Editing a minibinder against a bacterial BFN domain protein

The target, a BFN domain-containing protein from candidate phyla bacteria: MGSIKRGNLIEVEVDEIYIDKLLNTPILFLKECAGDRILPVWIGTSEAMSISLAKHHQILERPITHDLMKTLIKILDADIQNVIIQEVKNGTFYARIHITRGNSIYEIDARPSDSIAIALRFNAKIYVEENVMETGGSFILDKGLQKNLEKLTPETFGKFKL

The starting design, a 71-residue minibinder: SRRKVRWRKNPFARRQALAAAVYVAKKLGVTVPGELRAVVRSRYVLTDDEVEEAARELAERYGIDPSREGQ

Here is the predicted structure of the unmutated complex.
């Protein structure tokens, strides 16, 4: 059993949310900021809406849960240092929210969806442990190679050698 | 370090790889069936029958028809 902290944190950003039609469940796609990997995370519908609102800077007439959480954290004179998706176990991702208050740092167990919703509202960095990205992430196609393949038509096929 | 896994022996890795293929198809504009299969094969050792099984799941679960170009 290795440590859940491996020393390498991969910074990610919220990129897209698409629907798993079989489960009727949103999939959040976290994109590696300085690399070519993505991490798909199945989340709830209300959490997907919350993340989307925060990503697009949209404010509803009534506060939703994560807006209320932000207000409570701020009233207590606390801030968000970062969030980390630290572990995947039996297909479930686990995250931690790091809250600062004064000279203290608090670590709170949370779902990835809630952690991300909070991080976006505080403009805090979102990280994934390297072993989580290795276990659950995938490399995406090189856009340069994709463009070259898309240029191949019956007329031009065979002119490009790779 | 990462190694390819058998398609049918690791449902979690399969789930993650198929979702990555959806991302490639929808976000990056990849519509050619062979390229969608390439994303799946980047993580798995697949027989031809298993590639067709993956293509069916992409179509049924995510609405991506790898047999039709331009969709």
């Amino acid at each position: 059993m290795g440590s859940i902290k491996r020393g390498n944190l991969i910074e990610v950003e919220v990129d897209e949310i698409y629907i798993d039609k079989l489960l009727n469940t949103p999939i959040l796609f976290l994109k590696e900021c300085a690399g070519d990997r993505i991490l798909p995370v199945w989340i709830g519908t209300s959490e997907a809406m919350s993340i989307s609102l925060a990503k697009h800077h949209q404010i509803l007439e009534r506060p939703i849960t994560h807006d209320l959480m932000k207000t409570l954290i701020k009233i207590l004179d606390a801030d968000i240092q970062n969030v980390i998706i630290q572990e995947v176990k039996n297909g479930t991702f686990y995250a931690r929210i790091h809250i600062t208050r004064g000279n203290s740092i608090y670590e709170i167990d949370a779902r990835p969806s809630d952690s991300i919703a909070i991080a976006l509202r505080f403009n805090a960095k979102i990280y994934v442990e390297e072993n989580v990205m290795e276990t659950g992430g995938s490399f995406i196609l090189d856009k340069g190679l994709q463009k070259n393949l898309e240029k191949l038509t019956p007329e031009t096929f065979g002119k490009f050698k790779l | 370090s990462r190694r390819k896994v058998r398609w049918r022996k690791n449902p979690f890795a399969r789930r993650q790889a198929l979702a990555a293929a959806v991302y490639v198809a929808k976000k990056l504009g990849v519509t050619v069936p062979g390229e969608l299969r390439a994303v799946v094969r980047s993580r798995y050792v697949l027989t031809d029958d298993e590639v067709e099984e993956a293509a069916r799941e992409l179509a049924e679960r995510y609405g991506i028809d790898p047999s039709r170009e331009g969709q």

The site spanned target strands carrying D15, E16, Y18, D20, F29, P40, W42 and F93, the loop at K21 and L22, and a stretch of helix and loop from T135 to L152. The binder laid its first helix across the strands, while its second reached toward target L149 and its third toward target D20.

Every structure and outcome here reflects a computer model's view of the interface, and none was measured in a lab. Each mutant was made from, and compared with, the best design so far, called the parent. Edit positions always refer to the binder.

The first mutant changed A to K at position 19 and Y to I at position 23, and was a much poorer predicted binder. The model could not place it reliably. In the parent, the small A19 sat against target F29, P40 and W42, while Y23 hydrogen-bonded to target D15 and lay against F29, I38 and I140. Lysine probably crowded a tight, greasy spot, and isoleucine had neither tyrosine's reach nor its hydroxyl. Either could have been responsible.

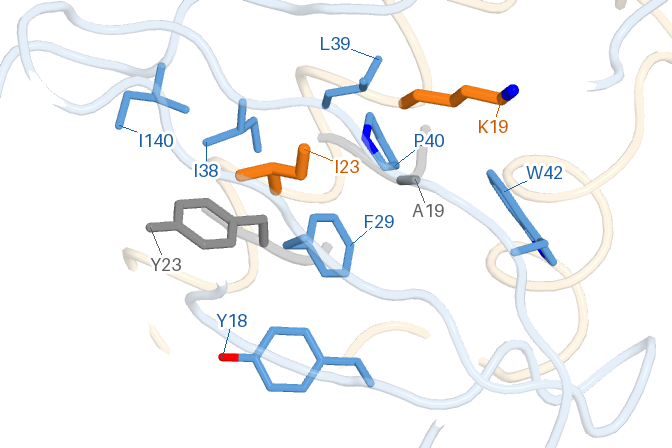
A to K at 19 and Y to I at 23 on the parent's pose, near target F29, P40 and W42, with old side chains gray, new ones orange and target residues blue. Throughout, dashed lines are the polar contacts of just the one model drawn; the discussion ignores those that don't recur across predictions.

Changing R to H at position 43 and G to W at position 63 gave a comparable predicted binder. R43, in the second helix, had hydrogen-bonded to the backbone of target T135 and G137. In a shifted pose, histidine bonded to the backbone of target F139 instead, perhaps an even trade. The loop residue at 63 only grazed target K21, whatever its size. The parent stayed.

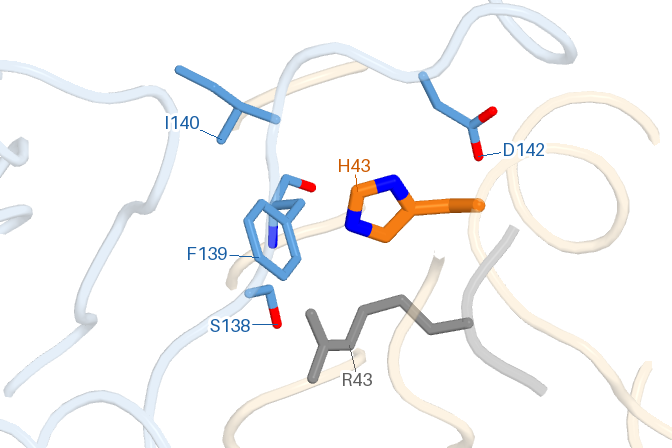
R to H at 43 near target S138, F139 and I140, with the old binder laid onto the new pose.

With V to T at position 30 and G to I at position 63, the mutant was again no better or poorer as a predicted binder, and was set aside. Both loop positions lay at the margins: T30 just brushed target L149, and I63 found no lasting partner. The pose moved and binder R61 lost part of its hold on target D20 and K21, at no evident cost.

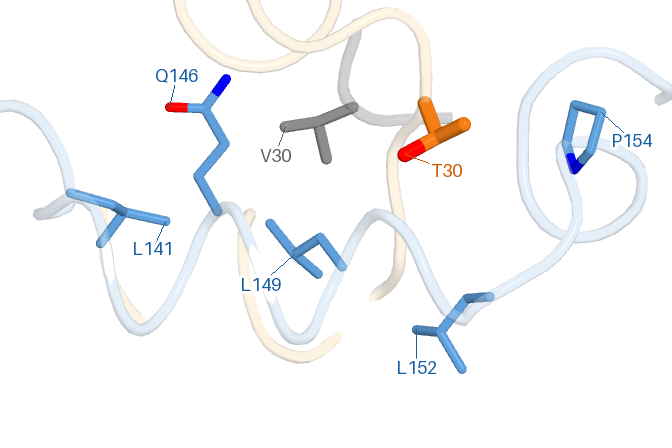
V to T at 30, with target L141, L149 and L152.

Q to E at position 16, together with A to R at position 17, produced a far poorer predicted binder with no dependable pose. Q16 had hydrogen-bonded to the backbone of target P40 and G136. Its amide can donate hydrogen bonds to backbone carbonyls, which a charged glutamate cannot. Arginine also added bulk where A17 had skimmed target S138, so there were two plausible causes.

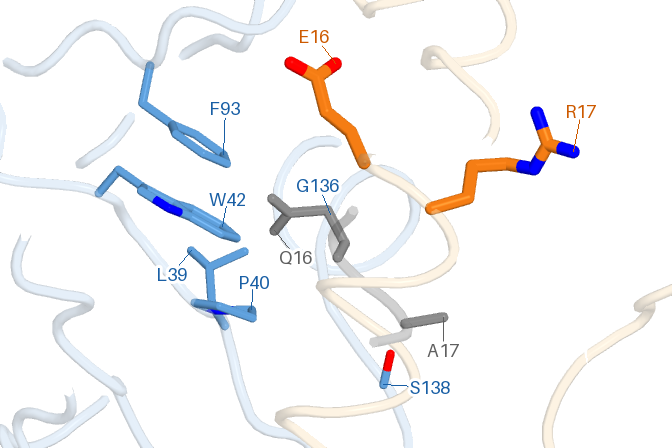
Q to E at 16 and A to R at 17 on the parent's pose, near target P40, G136 and S138.

The next mutant carried K to R at position 26 and E to Q at position 35. It was a better predicted binder and became the parent. Arginine rested on target Y18 as lysine had, and its flat, charged tip may suit an aromatic ring better. The neutral Q35 lay against target L152, whereas glutamate had touched L149, and removing a charge beside leucines could also have helped. Elsewhere, binder Y23 reached target Y18 and binder V24 reached target L145.

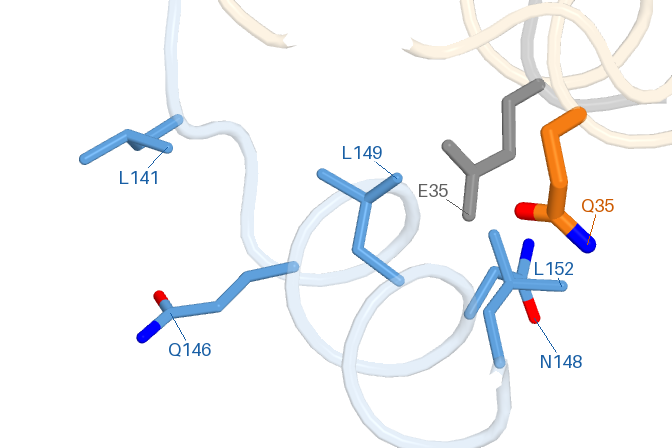
E to Q at 35, with target N148, L149 and L152.

A much poorer predicted binder came from A to V at position 17 and R to Y at position 26. No convincing complex emerged. Valine is less comfortable in a helix than alanine and needed more room beside target S138. Tyrosine replaced a flexible, positive side chain on target Y18 with a stiff ring, which may have fitted badly.

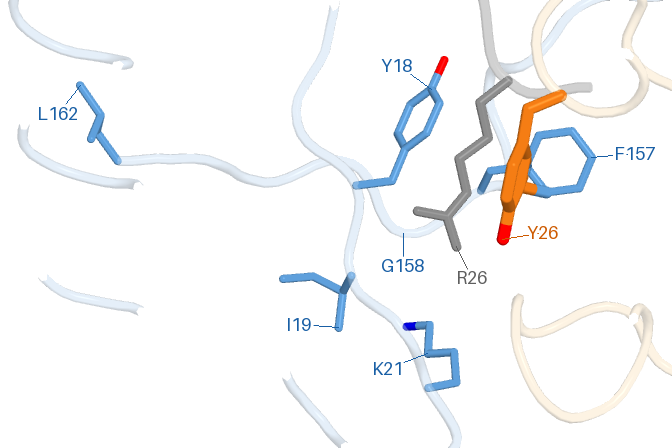
R to Y at 26, with target Y18, I19 and K21.

Changing F to L at position 12 and R to E at position 15 made a poorer predicted binder. F12 had nestled among target V88, G91, F93, T135 and G136, but leucine kept no stable contact. R15 had lain on target W42 and hydrogen-bonded to the backbone of G91, while glutamate only brushed L23 and W42. The pose shifted, and binder Q16 lost its bond to target P40. Both replacements seemed too short to hold this end of the helix.

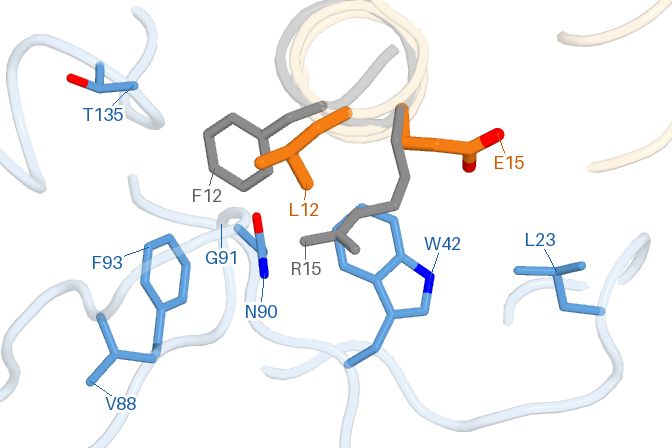
F to L at 12 and R to E at 15, with target W42, V88, G91 and F93.

The mutant with Q to A at position 16 and R to K at position 61 was a far poorer predicted binder, and its placement was uncertain. Alanine could not make Q16's side-chain hydrogen bonds. R61, in the third helix, had formed a salt bridge with target D20, leaned on L22 and bonded backbone to backbone with K21. Lysine kept the charge but not arginine's broad tip, though the loss of Q16 alone might explain the result.

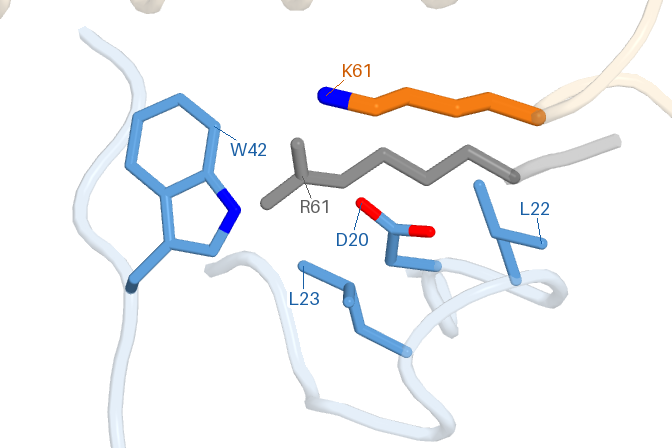
R to K at 61, with target D20, L22 and L23.

F to Y at position 12 and T to F at position 31 also gave a much poorer predicted binder, without a trustworthy pose. Tyrosine added only a hydroxyl, but the pocket by target V88 and F93 may have had no room or partner for it. T31 had no regular target contact, so any harm from a large ring there may have come through the binder's own loop.

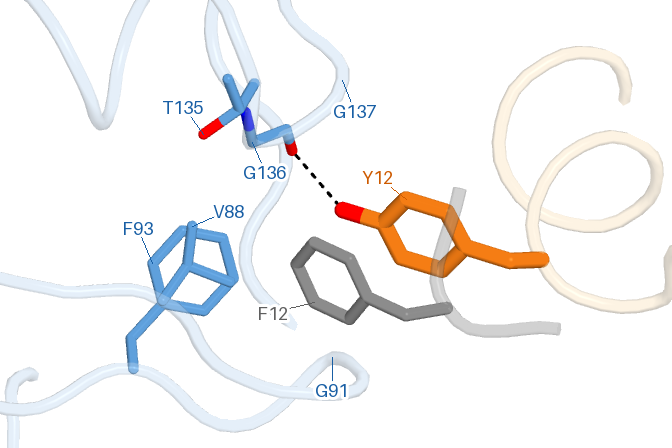
F to Y at 12, with target V88, G91, F93 and T135.

With T to E at position 31 and S to E at position 42, the design was a far poorer predicted binder that the model could not settle on the target. The old contacts explained little, since T31 had no steady partner and S42 only grazed target D142. Repulsion between the new E42 and that aspartate was one possibility.

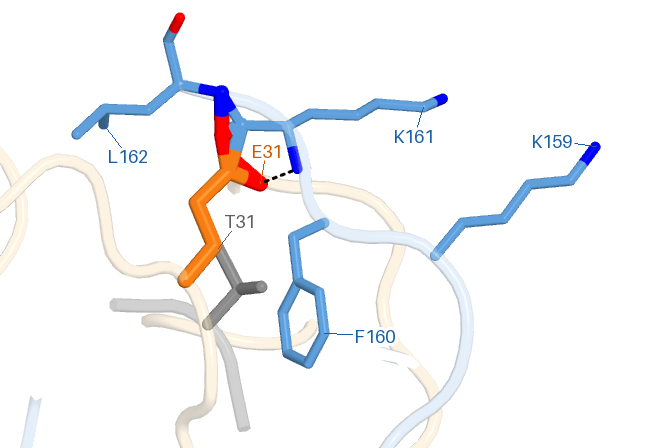
T to E at 31, with target K159, F160 and K161.

Pairing F to L at position 12 with R to V at position 61 yielded a poorer predicted binder. Leucine only skimmed target T135, again leaving the pocket largely empty. Valine, short and uncharged, gave up the salt bridge to target D20 and hardly reached K21 and L22. The binder shifted, and its A20 and Y23 picked up target F139, which apparently did not repay the losses.

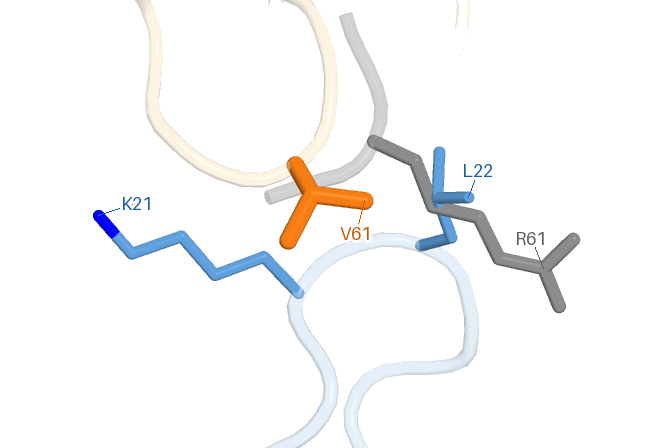
R to V at 61 near target K21 and L22, with the old binder laid onto the new pose.

Q to L at position 16 and R to F at position 26 left a much poorer predicted binder with no reliable placement. Leucine is close to glutamine in size but cannot hydrogen-bond through its side chain to target P40 or G136. Phenylalanine put another uncharged ring opposite target Y18. Both positions had fared badly before, always alongside another edit.

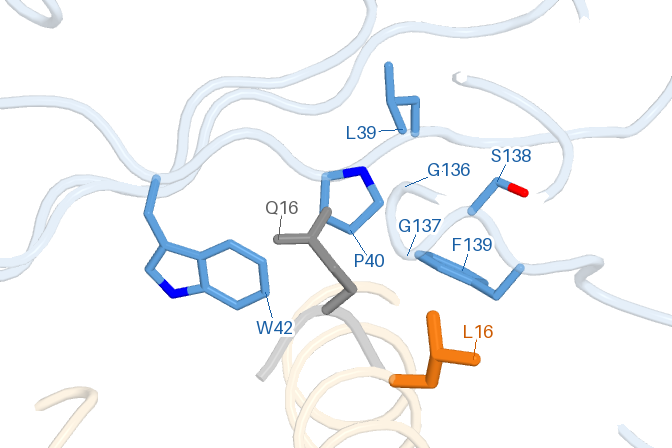
Q to L at 16, with target P40, W42 and G136.

After V to A at position 32 and I to L at position 64, the mutant was about as good a predicted binder as the parent, which was kept. Trimming V32 removed its contact with target F157, and the loop residue at 64 had no steady partner in either form. Binder V24 and V39 also let go of target L145. These outlying contacts seemed to contribute little.

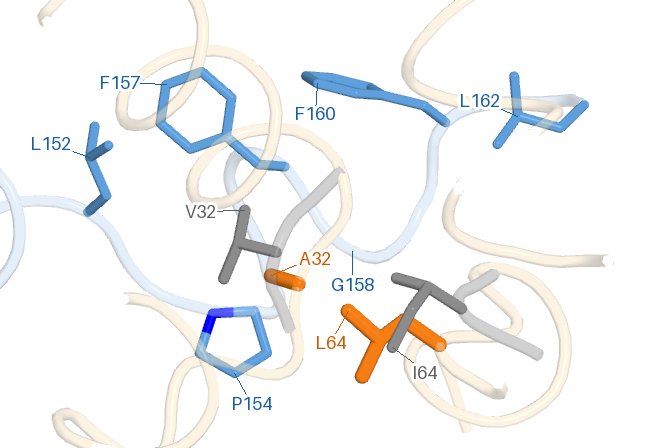
V to A at 32 and I to L at 64, with target L152, P154 and F157.

The mutant carrying A to E at position 38 and R to M at position 43 was a far better predicted binder, and took over as parent. A38, in the second helix, had scarcely reached target N148. Glutamate hydrogen-bonded to it and laid its carbon stem against target L145 and L149. Position 43 made only glancing contact near target S138 before and after. Binder R3 also gained a bond to the backbone of target G137, and binder L28 met target L145. The longer reach at 38 was the most visible explanation, but neither edit was tested alone.

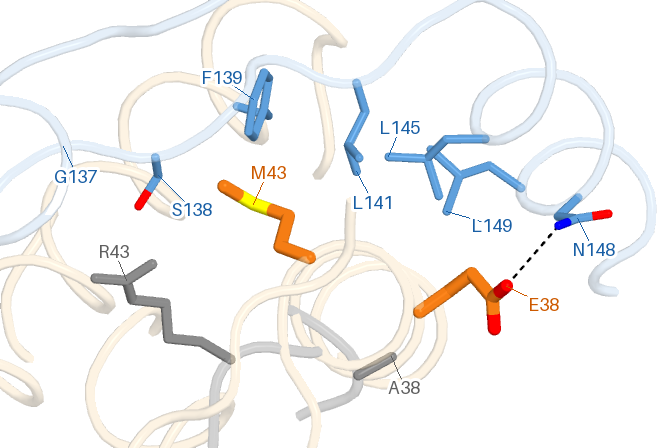
A to E at 38 and R to M at 43, with target S138, F139, L145, N148 and L149.

R to Q at position 3 and Y to W at position 62 made an equally good predicted binder, more or less, and were not retained. R3 had bonded to the backbone of target E134 and G137, but sat near the like charge of target R37. Glutamine gave up both the bonds and the repulsion, which may have cancelled out. The pose shifted, and W62 only brushed target K21, where tyrosine had rested on D20 and I27.

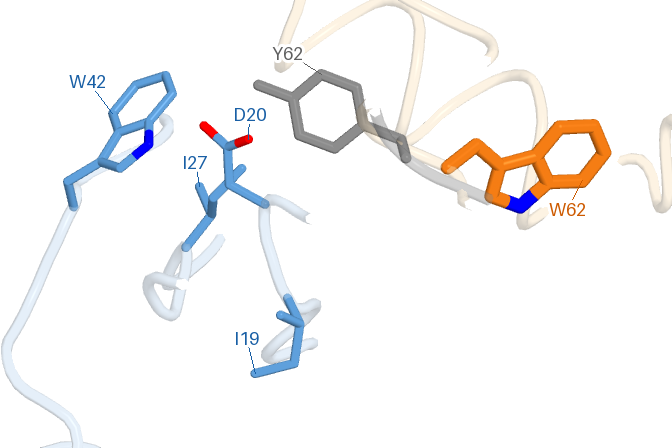
Y to W at 62, with target D20, I27 and W42.

Changing Y to F at position 23 and Q to K at position 35 gave a much poorer predicted binder. Phenylalanine still lay against target D15, E16, F29 and I38, but lost the hydrogen bond to D15 and the contacts with Y18 and I140. Lysine kept target L152 and traded L149 for F157. The missing hydroxyl was a likely cause, though a charge among those oily residues may have hurt too.

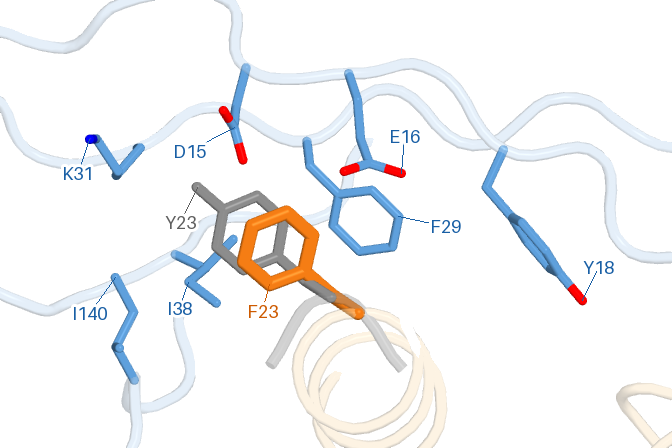
Y to F at 23, with target D15, E16, Y18, F29 and I38.

With M to L at position 43 and R to E at position 61, the result was a far poorer predicted binder. Leucine, like methionine, only skimmed the target around F139. Glutamate lost the salt bridge to target D20 and the backbone bond to K21, and brought a negative charge toward an acidic residue. That reversal looked the likelier culprit. Farther off, binder R15 lost its bond to target G91.

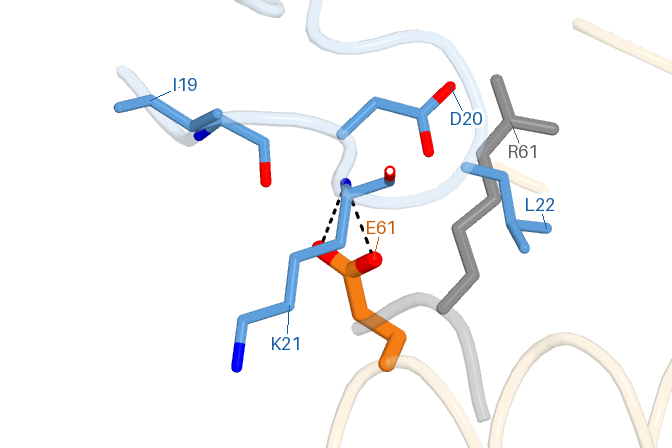
R to E at 61 near target D20, K21 and L22, with the old binder laid onto the new pose.

R to I at position 3 and E to Q at position 57 produced a better predicted binder, which became the parent. Neither new residue held on to the target, so direct contacts did not explain the gain. Removing R3 relieved the like-charge pairing with target R37, but glutamine had done that too without a net benefit. Elsewhere, binder R2 settled on target F139, binder A19 moved from target F29 to I27, and binder E60 bonded backbone to backbone with target L22.

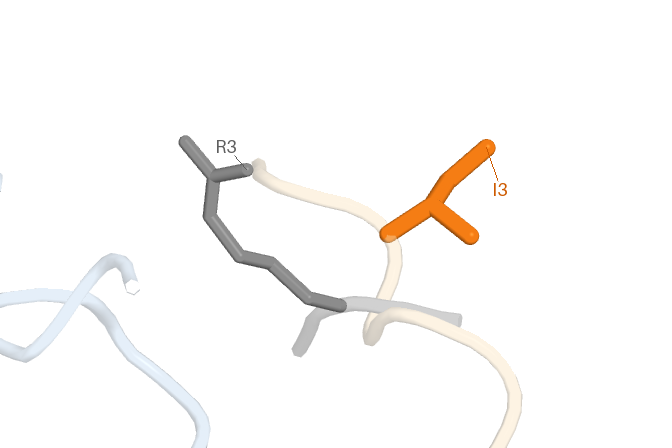
R to I at 3, with the old binder laid onto the new pose and no target residue close enough to be drawn.

Combining F to L at position 12 with Y to F at position 23 made a much poorer predicted binder, for which no credible pose was found. The edits shrank the side chain in the pocket by target F93 and removed the hydroxyl that bonded to target D15. Each had appeared in mutants that lost ground yet kept a pose, so weakening both ends of the helix may have been too much.

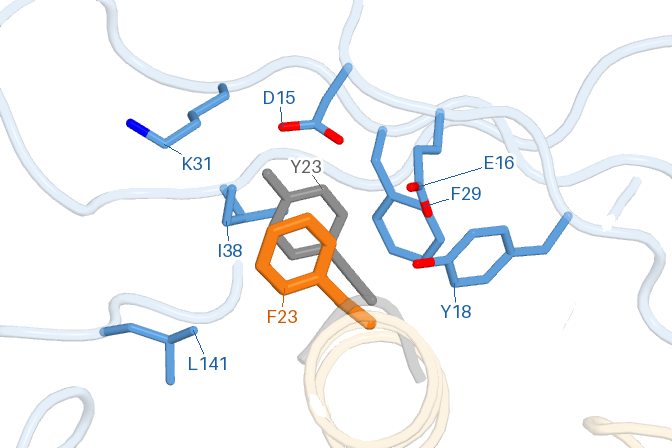
Y to F at 23, with target D15, E16, F29 and I38.

The best design overall therefore carried I3, R26, Q35, E38, M43 and Q57. It was a far better predicted binder than the start, with a confidently modelled interface. Its sequence: SRIKVRWRKNPFARRQALAAAVYVARKLGVTVPGQLREVVRSMYVLTDDEVEEAARQLAERYGIDPSREGQ

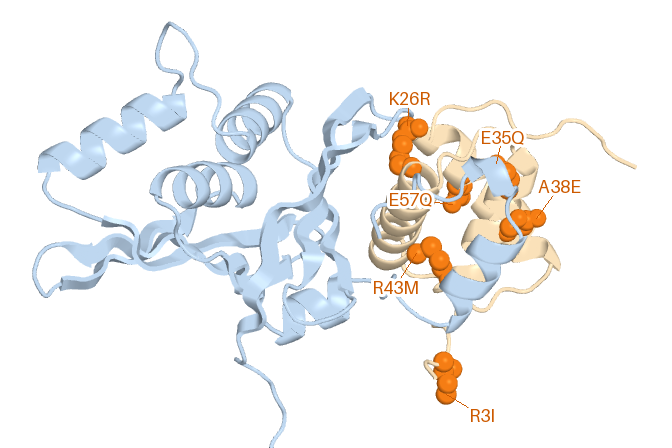
The final complex, with the target pale blue, the binder pale orange and side chains that differ from the start as orange spheres.

Because edits came in pairs, the lessons for single positions remain inferences. The predictions favored a first helix with phenylalanine at 12 in the pocket by target V88 and F93, arginine at 15 on target W42, and glutamine at 16 bonding to the backbone of target P40 and G136. Farther along, they favored small residues at 17 and 19, tyrosine at 23 with its hydroxyl on target D15, and a long, positive side chain at 26 on target Y18. On the third helix, they favored arginine at 61 opposite target D20.

The gains came around that core. They accompanied neutral glutamine at 35 beside target L152, glutamate at 38 with methionine at 43, and isoleucine at 3 with glutamine at 57, although E38's contacts were not among those seen in the final model. Loop positions 30, 32, 63 and 64 tolerated the changes tried. The predictions argued against rings at 26, acid facing target D20, and large or charged replacements for T31. Above all they disfavored replacing F12, Q16, Y23 or R61, since every mutant that did so, even with a close chemical relative, was a poorer predicted binder.